# Side-chain swaps in an antibody Fv against human PPT2

The target was human lysosomal thioesterase PPT2.

Target sequence: SYKPVIVVHGLFDSSYSFRHLLEYINETHPGTVVTVLDLFDGRESLRPLWEQVQGFREAVVPIMAKAPQGVHLICYSQGGLVCRALLSVMDDHNVDSFISLSSPQMGQYGDTDYLKWLFPTSMRSNLYRICYSPWGQEFSICNYWHDPHHDDLYLNASSFLALINGERDHPNATVWRKNFLRVGHLVLIGGPDDGVITPWQSSFFGFYDANETVLEMEEQLVYLRDSFGLKTLLARGAIVRCPMAGISHTAWHSNRTLYETCIEPWLS

Starting Fv, numbered sequentially along each chain: VH: QVQLVQSGAEVKKPGSSVKVSCKASGGTFSDYAISWVRQAPGQGLEYLGYIIPIFGTANYNEKFKGRVTITADKSTSTAYMELSSLRSEDTAVYYCARADYYGSESYFDYWGQGTMVTVSS VL: DVVMTQSPLSLPVTLGQPASISCRSSQSLVYSDGNTYLNWFQQRPGQSPRRLIYKVSNRDSGVPDRFSGSGSGTDFTLKISRVEAEDVGVYYCMQGTHWPYTFGQGTKLEIK

Structure prediction before any mutation:
């Protein structure tokens, strides 16, 4: 008997995108109950991330209640941030494996390949003006936009990422860290050919310094200060890093080799 | 120099809809908020919503309960506001405006000339 | 919704004399970034509104220095040090911290 699996989709996405992932799980773990949450689909994925966290929280409570031995989360792209916030705000979650599938865990600072084609002038150097305002924070993209050249604005204006990372003081930070640390395993998946997550190392809690040099997870202040539990989880042997080259952003949930290598071993 | 030019005055029957355009010239369009504000005769200002065209979606004042739709066409630098199920109390001048942003640069707030919408039976 | 309350609603002023308009919000307008998104607008007769002051005390370019804004938290003031004939119109405060953004009722400034 396998633990139930809950799947949370990303920006401009829907439950249909996971049909291949469902097939792989059924083949390797027959009888597993898999729920792909059908909330905040398409343009609704632009709603503020705290609103999405509340909605997904309401949906996962009954699933977790029916599975006292635990559940697994597979959370794709923007959905990985929703899931991490869920694990922080829920003092009663029973998540064993949190599988983060190419998610911008330390933020996003980059035009996508599509934007470079459509907008010859780079937009990333100017987006801080919209995102670090109350107007911009009403949109999910801005909730995790992380401009390394305006870190002071990020730290003060981010209504989501700076809070769940413990980069800004919050009265609930200690409780959020305690709740997040109850997870059994944190499985980080991503790769250099993603084409959307920028830097791709954000999926592994790496990010740019002010010179756009990528610092790894262990070099980040939030790790060194153990702000939300990364250092504790790593010391516990609970962090699994599974990078894979050759996979574009939309292909993470439909690549059998990726599933067998990075996901399947954690679906006990 | 940024200019916002709106479509002309409209006279409408109750229950119909109106779509007002706002064309921006002389500046950037896609990464600024374009706001819609109305003013009934002799009354104050009321905020309907805004769009950030690069994201392609809008944020609405719930008071209008799904009657308002705000869109943008980046290729023509034009924003639109459509108000449906018109009532006599929707008679007002409708303004578009480019909102200022928090940031390192100071931006002038730019307003369109206004579009009078009259709803009468 | 945040309620913005202006006083007075009508303000007759003698040319050359000072004028003061009060604005109070039902909630603090301080955002998490430390800024207070309180704006002042002027609407001259027959014209579109024009922003005078943003973030409490900053004048927009081209706004005469006789206009000044002040305040914090929930209480804000627009002052005109010496009223001129061109200042006739309606003045609105507006908050941009809490969605939906809201305006005060307006203060009609008239020359006696």
């Amino acid at each position: 008997s396998y633990k139930p699996v809950i799947v949370v989709h990303g920006l401009f996405d829907s439950s249909y995108s996971f049909r291949h992932l469902l097939e792989y799980i059924n083949e390797t773990h027959p009888g597993t109950v898999v729920t792909v949450l059908d909330l905040f689909d398409g343009r609704e994925s632009l709603r503020p991330l705290w609103e999405q966290v509340q909605g997904f929280r309401e949906a996962v409570v009954p699933i977790m209640a029916k599975a006292p031995q635990g559940v697994h989360l597979i959370c794709y792209s923007q959905g990985g941030l929703v899931c991490r916030a869920l694990l922080s705000v829920m003092d009663d979650h029973n998540v064993d494996s949190f599988i983060s599938l190419s998610s911008p865990q330390m933020g996003q600072y980059g035009d996508t390949d599509y934007l470079k084609w459509l907008f010859p002038t780079s937009m990333r150097s100017n987006l801080y003006r919209i995102c670090y305002s109350p107007w911009g924070q009403e949109f999910s993209i801005c909730n995790y936009w992380h401009d390394p050249h305006h870190d002071d604005l990020y730290l003060n204006a981010s209504s989501f990422l700076a809070l769940i990372n413990g980069e800004r003081d919050h009265p609930n930070a200690t409780v959020w860290r305690k709740n997040f640390l109850r997870v059994g395993h944190l499985v980080l998946i991503g790769g250099p050919d993603d084409g959307v997550i920028t830097p791709w190392q954000s999926s592994f809690f790496g990010f740019y310094d002010a010179n756009e040099t990528v610092l790894e997870m262990e070099e980040q202040l939030v790790y060194l200060r153990d702000s939300f539990g990364l250092k504790t989880l790593l010391a516990r042997g609970a962090i699994v890093r599974c990078p894979m080259a050759g996979i574009s952003h939309t292909a993470w949930h439909s690549n059998r080799t990726l599933y067998e290598t990075c996901i399947e071993p954690w679906l006990s | 120099q940024v200019q916002l030019v709106q479509s002309g005055a409209e006279v409408k029957k109750p229950g119909s809809s109106v779509k007002v355009s706002c064309k921006a010239s002389g500046g950037t369009f896609s990464d600024y908020a374009i706001s819609w504000v109305r003013q009934a005769p002799g009354q104050g200002l009321e905020y309907l919503g805004y769009i950030i065209p690069i994201f392609g979606t809008a944020n609405y004042n719930e008071k209008f309960k799904g009657r308002v739709t705000i869109t943008a066409d980046k290729s023509t630098s034009t924003a639109y506001m459509e108000l449906s199920s018109l009532r006599s109390e929707d008679t007002a001048v409708y303004y578009c405006a480019r909102a200022d942003y928090y940031g390192s640069e100071s931006y002038f707030d730019y307003w369109g000339q206004g579009t009078m919408v009259t709803v009468s039976s | 919704d945040v309620v913005m309350t202006q006083s007075p609603l009508s303000l007759p002023v003698t040319l050359g004399q000072p004028a003061s308009i009060s604005c109070r919000s039902s909630q603090s307008l301080v955002y998490s970034d430390g800024n207070t998104y309180l704006n002042w607008f002027q609407q001259r007769p027959g014209q579109s509104p024009r922003r005078l002051i943003y973030k409490v005390s900053n004048r927009d370019s081209g706004v005469p220095d006789r206009f000044s804004g002040s305040g914090s938290g929930t209480d804000f003031t627009l002052k005109i040090s010496r009223v001129e004939a061109e200042d006739v119109g309606v003045y609105y405060c507006m908050q941009g911290t809490h969605w939906p953004y809201t305006f005060g009722q307006g203060t009609k400034l008239e020359i006696k």

Nothing was measured experimentally; all structures and binding effects were computational predictions.

1. The first design made the heavy-chain swap T57->F in CDR-H2, where threonine had rested against target L46 and F139. The swap was predicted to hurt binding severely. No reliable pose emerged, so the new contacts could not be read, although the ring may simply have been too bulky for this position. The starting Fv remained the current lead.

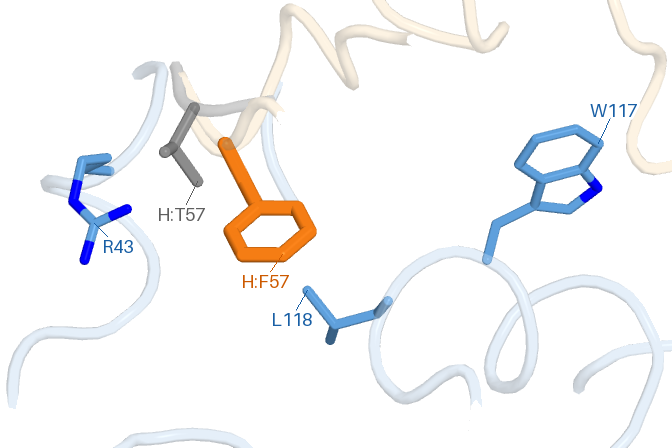
Heavy-chain T57->F is shown near target R43, W117 and L118, with the old binder laid onto the new pose, the old side chain gray, the new one orange and target residues blue. Only one of the repeated predictions is pictured each time, with dashes for its possible hydrogen bonds; only those that persist from model to model count as bonds in the text.

2. Heavy-chain Y101->F removed the hydroxyl from a CDR-H3 ring that touched target R129 and I130. Under this variant, interaction with the target was expected to be essentially unaffected. Phenylalanine kept both contacts and added target W135, while hydrogen bonds elsewhere were both gained and lost. The hydroxyl appeared dispensable, but the swap was not kept.

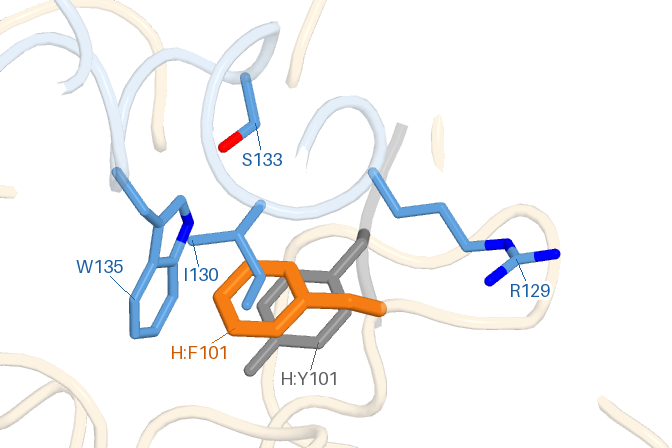
Heavy-chain Y101->F is shown with target R129, I130, S133 and W135.

3. Heavy-chain T57->A/Y107->G was combined with light-chain Y31->W. On the target, the threonine had touched L46 and F139, the heavy-chain tyrosine had hydrogen-bonded to R129, and the light-chain tyrosine had touched P134. In this variant, the binder's predicted hold was far stronger. The CDR-L1 tryptophan spread across target Y132, S133, P134, Q137 and A157, while alanine retained target F139 and glycine made no lasting contact. The broader ring plausibly helped, though no swap was isolated. This design became the current lead.

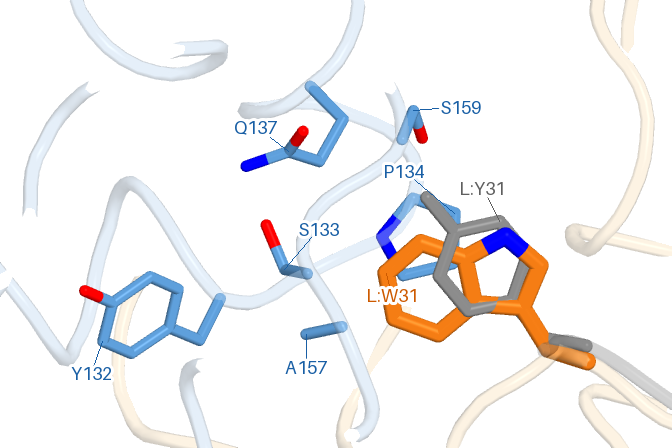
Light-chain Y31->W is shown with target Y132, S133, P134, Q137 and A157.

4. The next design carried light-chain S32->R/N35->K/Y101->R. Serine and tyrosine had hydrogen-bonded to the target backbone at N156 and W135, respectively; asparagine had no regular partner. Looking at these swaps, the computed binding verdict was slightly unfavorable. Light-chain R101 formed a salt bridge with target E138, and the lysine stayed unengaged. Light-chain R32 lost serine's hydrogen bond and approached target R168, where repulsion may have offset the new bridge. The current lead stood.

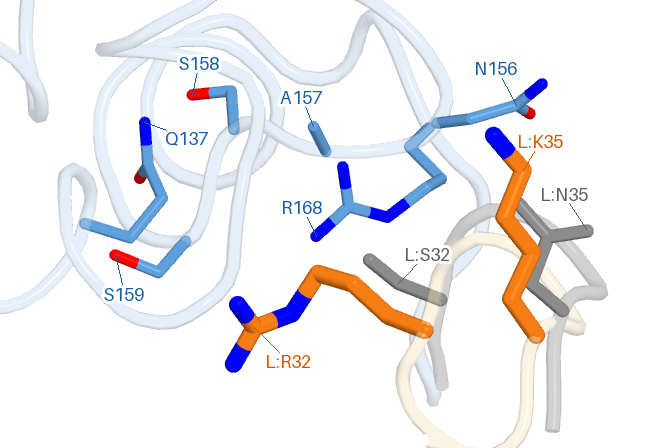
Light-chain S32->R/N35->K is shown with target N156, A157, S159 and R168.

5. Heavy-chain Y101->F/F108->M was paired with light-chain S32->R/N58->D. The tyrosine had touched target I130 and the serine had bonded to target N156, while the other two lacked stable contacts. The prediction flagged a loss of affinity. Heavy-chain F101 added target W135, and neither methionine nor aspartate engaged the target. Light-chain R32 bonded to the backbone of target A157 but again lay near target R168, a plausible cost. The swaps were discarded.

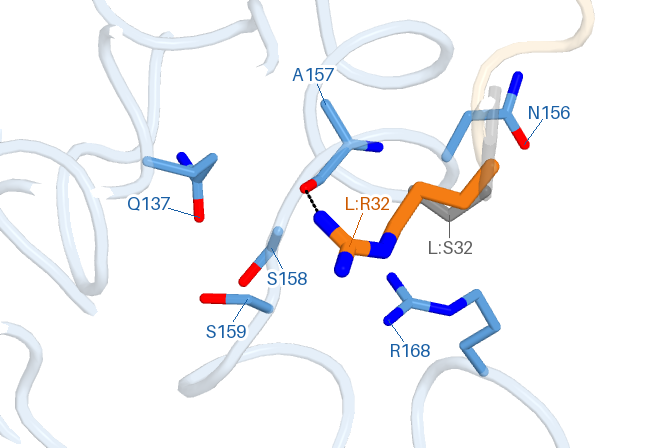
Light-chain S32->R is shown with target N156, A157, S159 and R168.

6. Heavy-chain E62->D/S104->G/S106->Y accompanied light-chain S32->R/Y101->R. Of the heavy-chain residues, only S106 had touched the target, at W135; the light-chain pair had bonded to target N156 and W135. Taken together, the swaps were predicted to hurt binding. Neither the aspartate nor the new tyrosine held a contact, and glycine only grazed target W135. The bridge to target E138 returned, but so did the suspected repulsion from target R168. Nothing was carried forward.

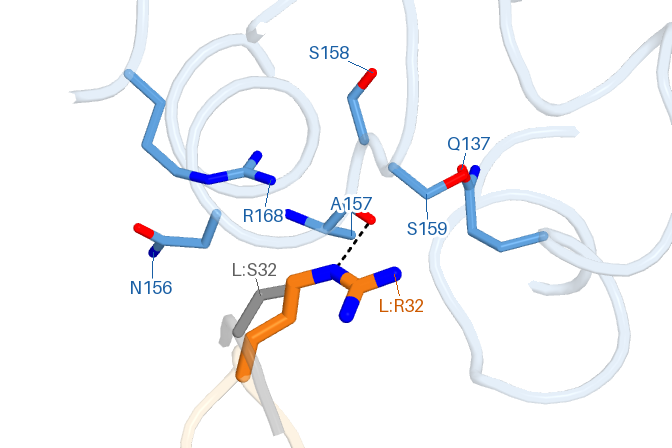
Light-chain S32->R is shown beside target Q137, N156, A157 and R168.

7. Heavy-chain S106->Y and light-chain S32->R/Y101->R were then tried as a smaller set, replacing residues that had contacted target W135, N156 and W135, respectively. Under this variant, interaction with the target was predicted to be disfavored. Heavy-chain Y106 now lay against target S133 and W135 and bonded to the backbone of target R129. Repulsion between light-chain R32 and target R168, or thinner hydrophobic packing by CDR-H2, may have outweighed this. The current lead was retained.

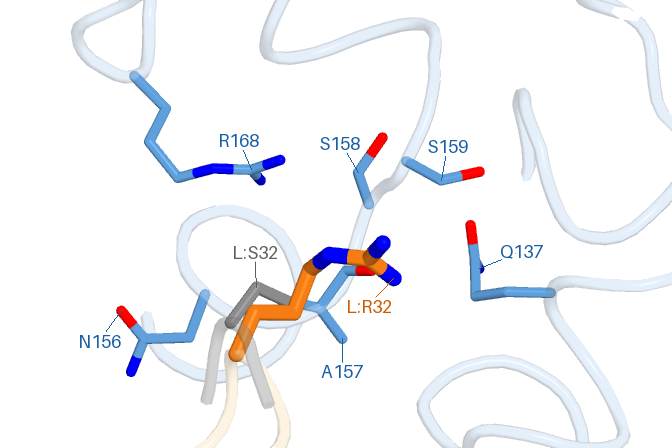
Light-chain S32->R is shown near target N156, S158, S159 and R168.

8. Heavy-chain A99->V/S106->Y was joined with light-chain Y101->R. Alanine had made no lasting contact, whereas serine and tyrosine had both touched target W135. In this variant, the binder's modeled hold was stronger. All three new side chains met target W135, as did heavy-chain F108. Heavy-chain Y106 also hydrogen-bonded to target R129 and W135, and light-chain R101 bridged to target E138. Relative to design 7, this one both added valine and kept light-chain S32, so either could explain the reversal. It became the current lead.

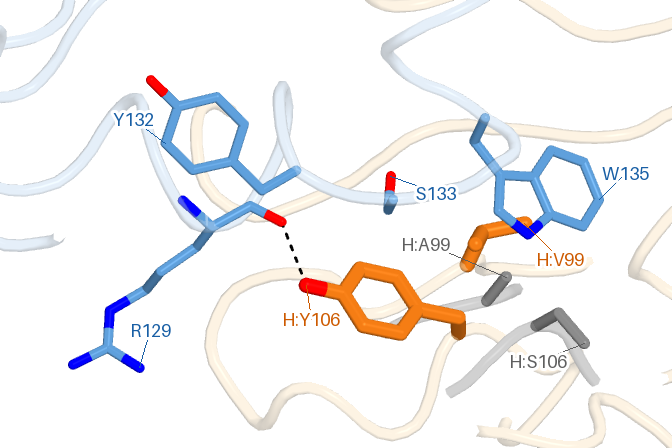
Heavy-chain A99->V/S106->Y is shown with target R129, Y132, S133 and W135.

9. Heavy-chain G56->E/Y101->F/F108->M replaced a glycine whose backbone bonded to target R43, a tyrosine against target R129 and I130, and a phenylalanine against target W135. Looking at this set, the predicted binding verdict was about neutral. Glutamate added a salt bridge to target R43, and heavy-chain F101 reached target S133 and W135, but methionine lost contact. Gains and losses may have canceled, and exposed salt bridges often contribute little. The set was not kept.

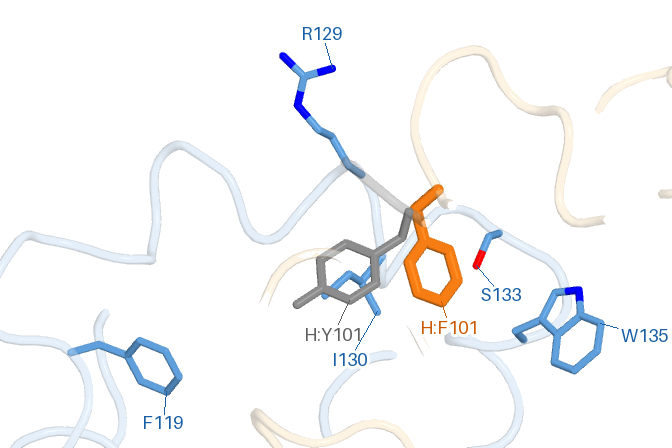
Heavy-chain Y101->F is shown with target F119, R129, I130, S133 and W135.

10. Light-chain G34->S/N39->Y altered two CDR-L1 residues that had no persistent target contact. The computation flagged little change in affinity. Serine remained unengaged and tyrosine merely brushed target W135, while heavy-chain F108 lost its contact with that residue. The swaps seemed to add little useful surface, and the current lead stood.

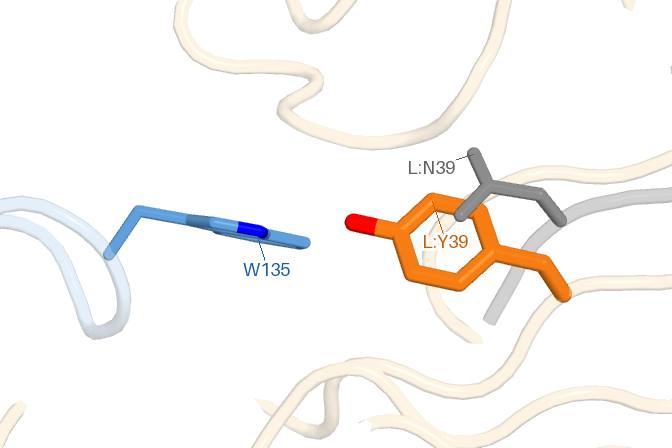
Light-chain N39->Y is shown with target W135.

11. Consider next light-chain R101->L, which replaced the CDR-L3 arginine that lay against target W135 and paired with target E138. It was predicted to hurt binding. Leucine preserved the packing but could not form the salt bridge, and heavy-chain Y50 and Y106 also lost hydrogen bonds. This single swap suggested that arginine's charged end mattered, beyond its hydrocarbon stem. Arginine stayed.

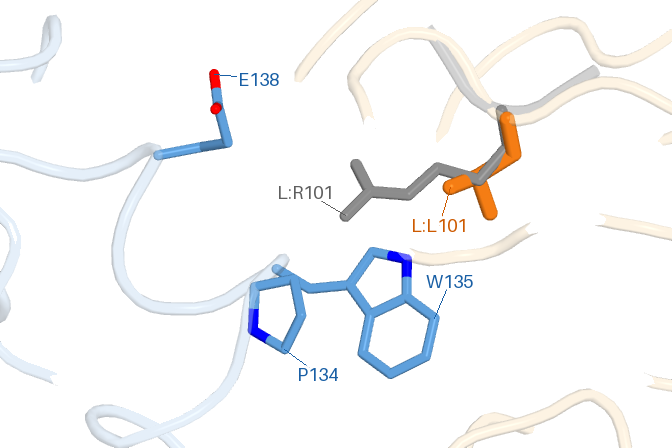
Light-chain R101->L is shown with target P134, W135 and E138.

12. Light-chain S32->R/N39->Y replaced the serine bonded to target N156 and an asparagine with no regular partner. Under this variant, interaction was expected to be disfavored. Tyrosine made no lasting contact, while arginine touched target N156, A157 and S159, again close to target R168. Because the tyrosine had been tolerated in design 10, the arginine's charge was the likelier cause. Neither swap was kept.

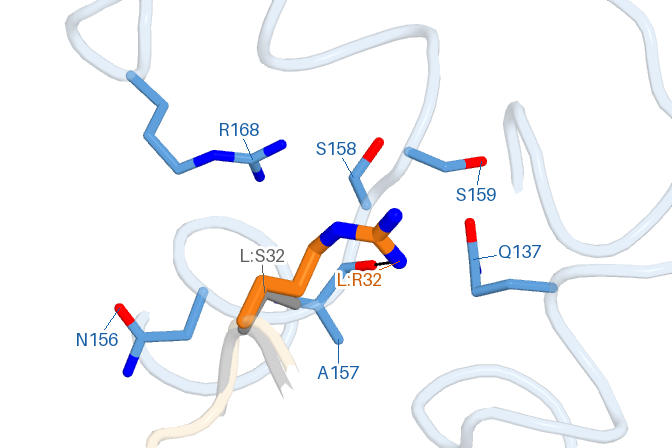
Light-chain S32->R is shown among target N156, A157, S159 and R168.

13. Heavy-chain F108->M, tried alone, removed a ring that touched target W135. In this variant, the binder's predicted hold was roughly unchanged. Methionine did not maintain the contact, which suggested that it had contributed little. The current lead kept phenylalanine.

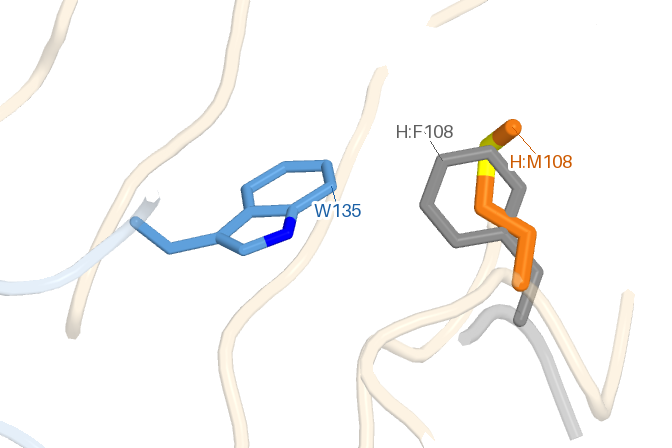
Heavy-chain F108->M is shown with target W135.

14. Heavy-chain A57->G/Y101->F/G103->Y changed an alanine against target F139, a tyrosine against target R129 and I130, and a glycine without stable contacts. Looking at these swaps, the computed binding verdict was slightly favorable. The new glycine skimmed target L46 and F139, phenylalanine added target S133 and W135, and the new tyrosine found no lasting partner. Since the phenylalanine had been neutral alone, the contacts did not clearly explain the gain. This design became the current lead.

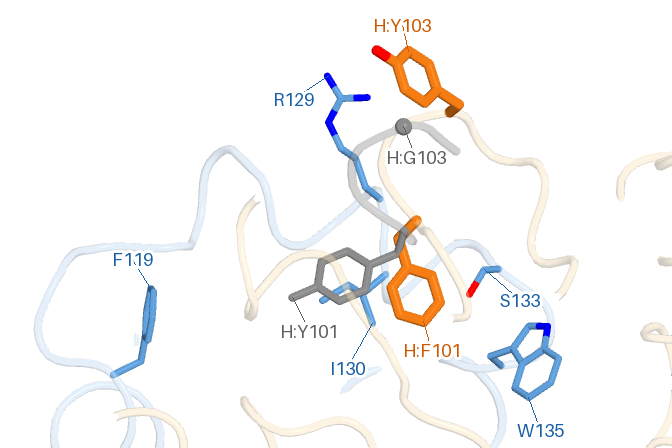
Heavy-chain Y101->F/G103->Y is shown with target F119, R129, I130, S133 and W135.

Design 14 was the best overall, with predicted binding far better than that of the starting Fv. It carried heavy-chain T57->G/A99->V/Y101->F/G103->Y/S106->Y/Y107->G and light-chain Y31->W/Y101->R.

Final sequence: VH: QVQLVQSGAEVKKPGSSVKVSCKASGGTFSDYAISWVRQAPGQGLEYLGYIIPIFGGANYNEKFKGRVTITADKSTSTAYMELSSLRSEDTAVYYCARVDFYYSEYGFDYWGQGTMVTVSS VL: DVVMTQSPLSLPVTLGQPASISCRSSQSLVWSDGNTYLNWFQQRPGQSPRRLIYKVSNRDSGVPDRFSGSGSGTDFTLKISRVEAEDVGVYYCMQGTHWPRTFGQGTKLEIK

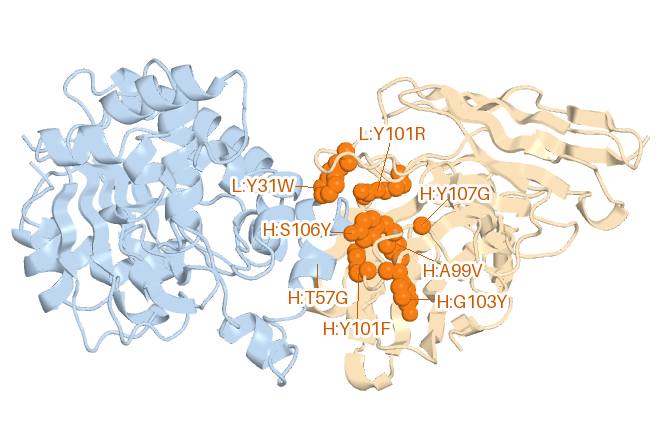
The final complex is shown with the target pale blue, the binder pale orange and side chains that differ from the start as orange spheres.

The predictions favored a binder that enclosed target W135, here with heavy-chain Y47, Y50, V99, F101 and Y106, and laid a broad aromatic, light-chain W31, across target Y132 to P134. Hydrophobic heavy-chain I52, I54 and F55 covered the patch around target I130 and F139. Among polar contacts, the predictions favored arginine over leucine at light-chain 101, opposite target E138, and a small hydrogen-bonding serine at light-chain 32, beside target N156. Every gain came from combined swaps, so individual credit remained uncertain.

Heavy-chain 101 accepted tyrosine or phenylalanine, and heavy-chain 108 accepted phenylalanine or methionine. The predictions argued against a bulky ring at heavy-chain 57, where small residues fitted, and against arginine at light-chain 32, which lay near target R168 and accompanied weaker predicted binding every time it appeared.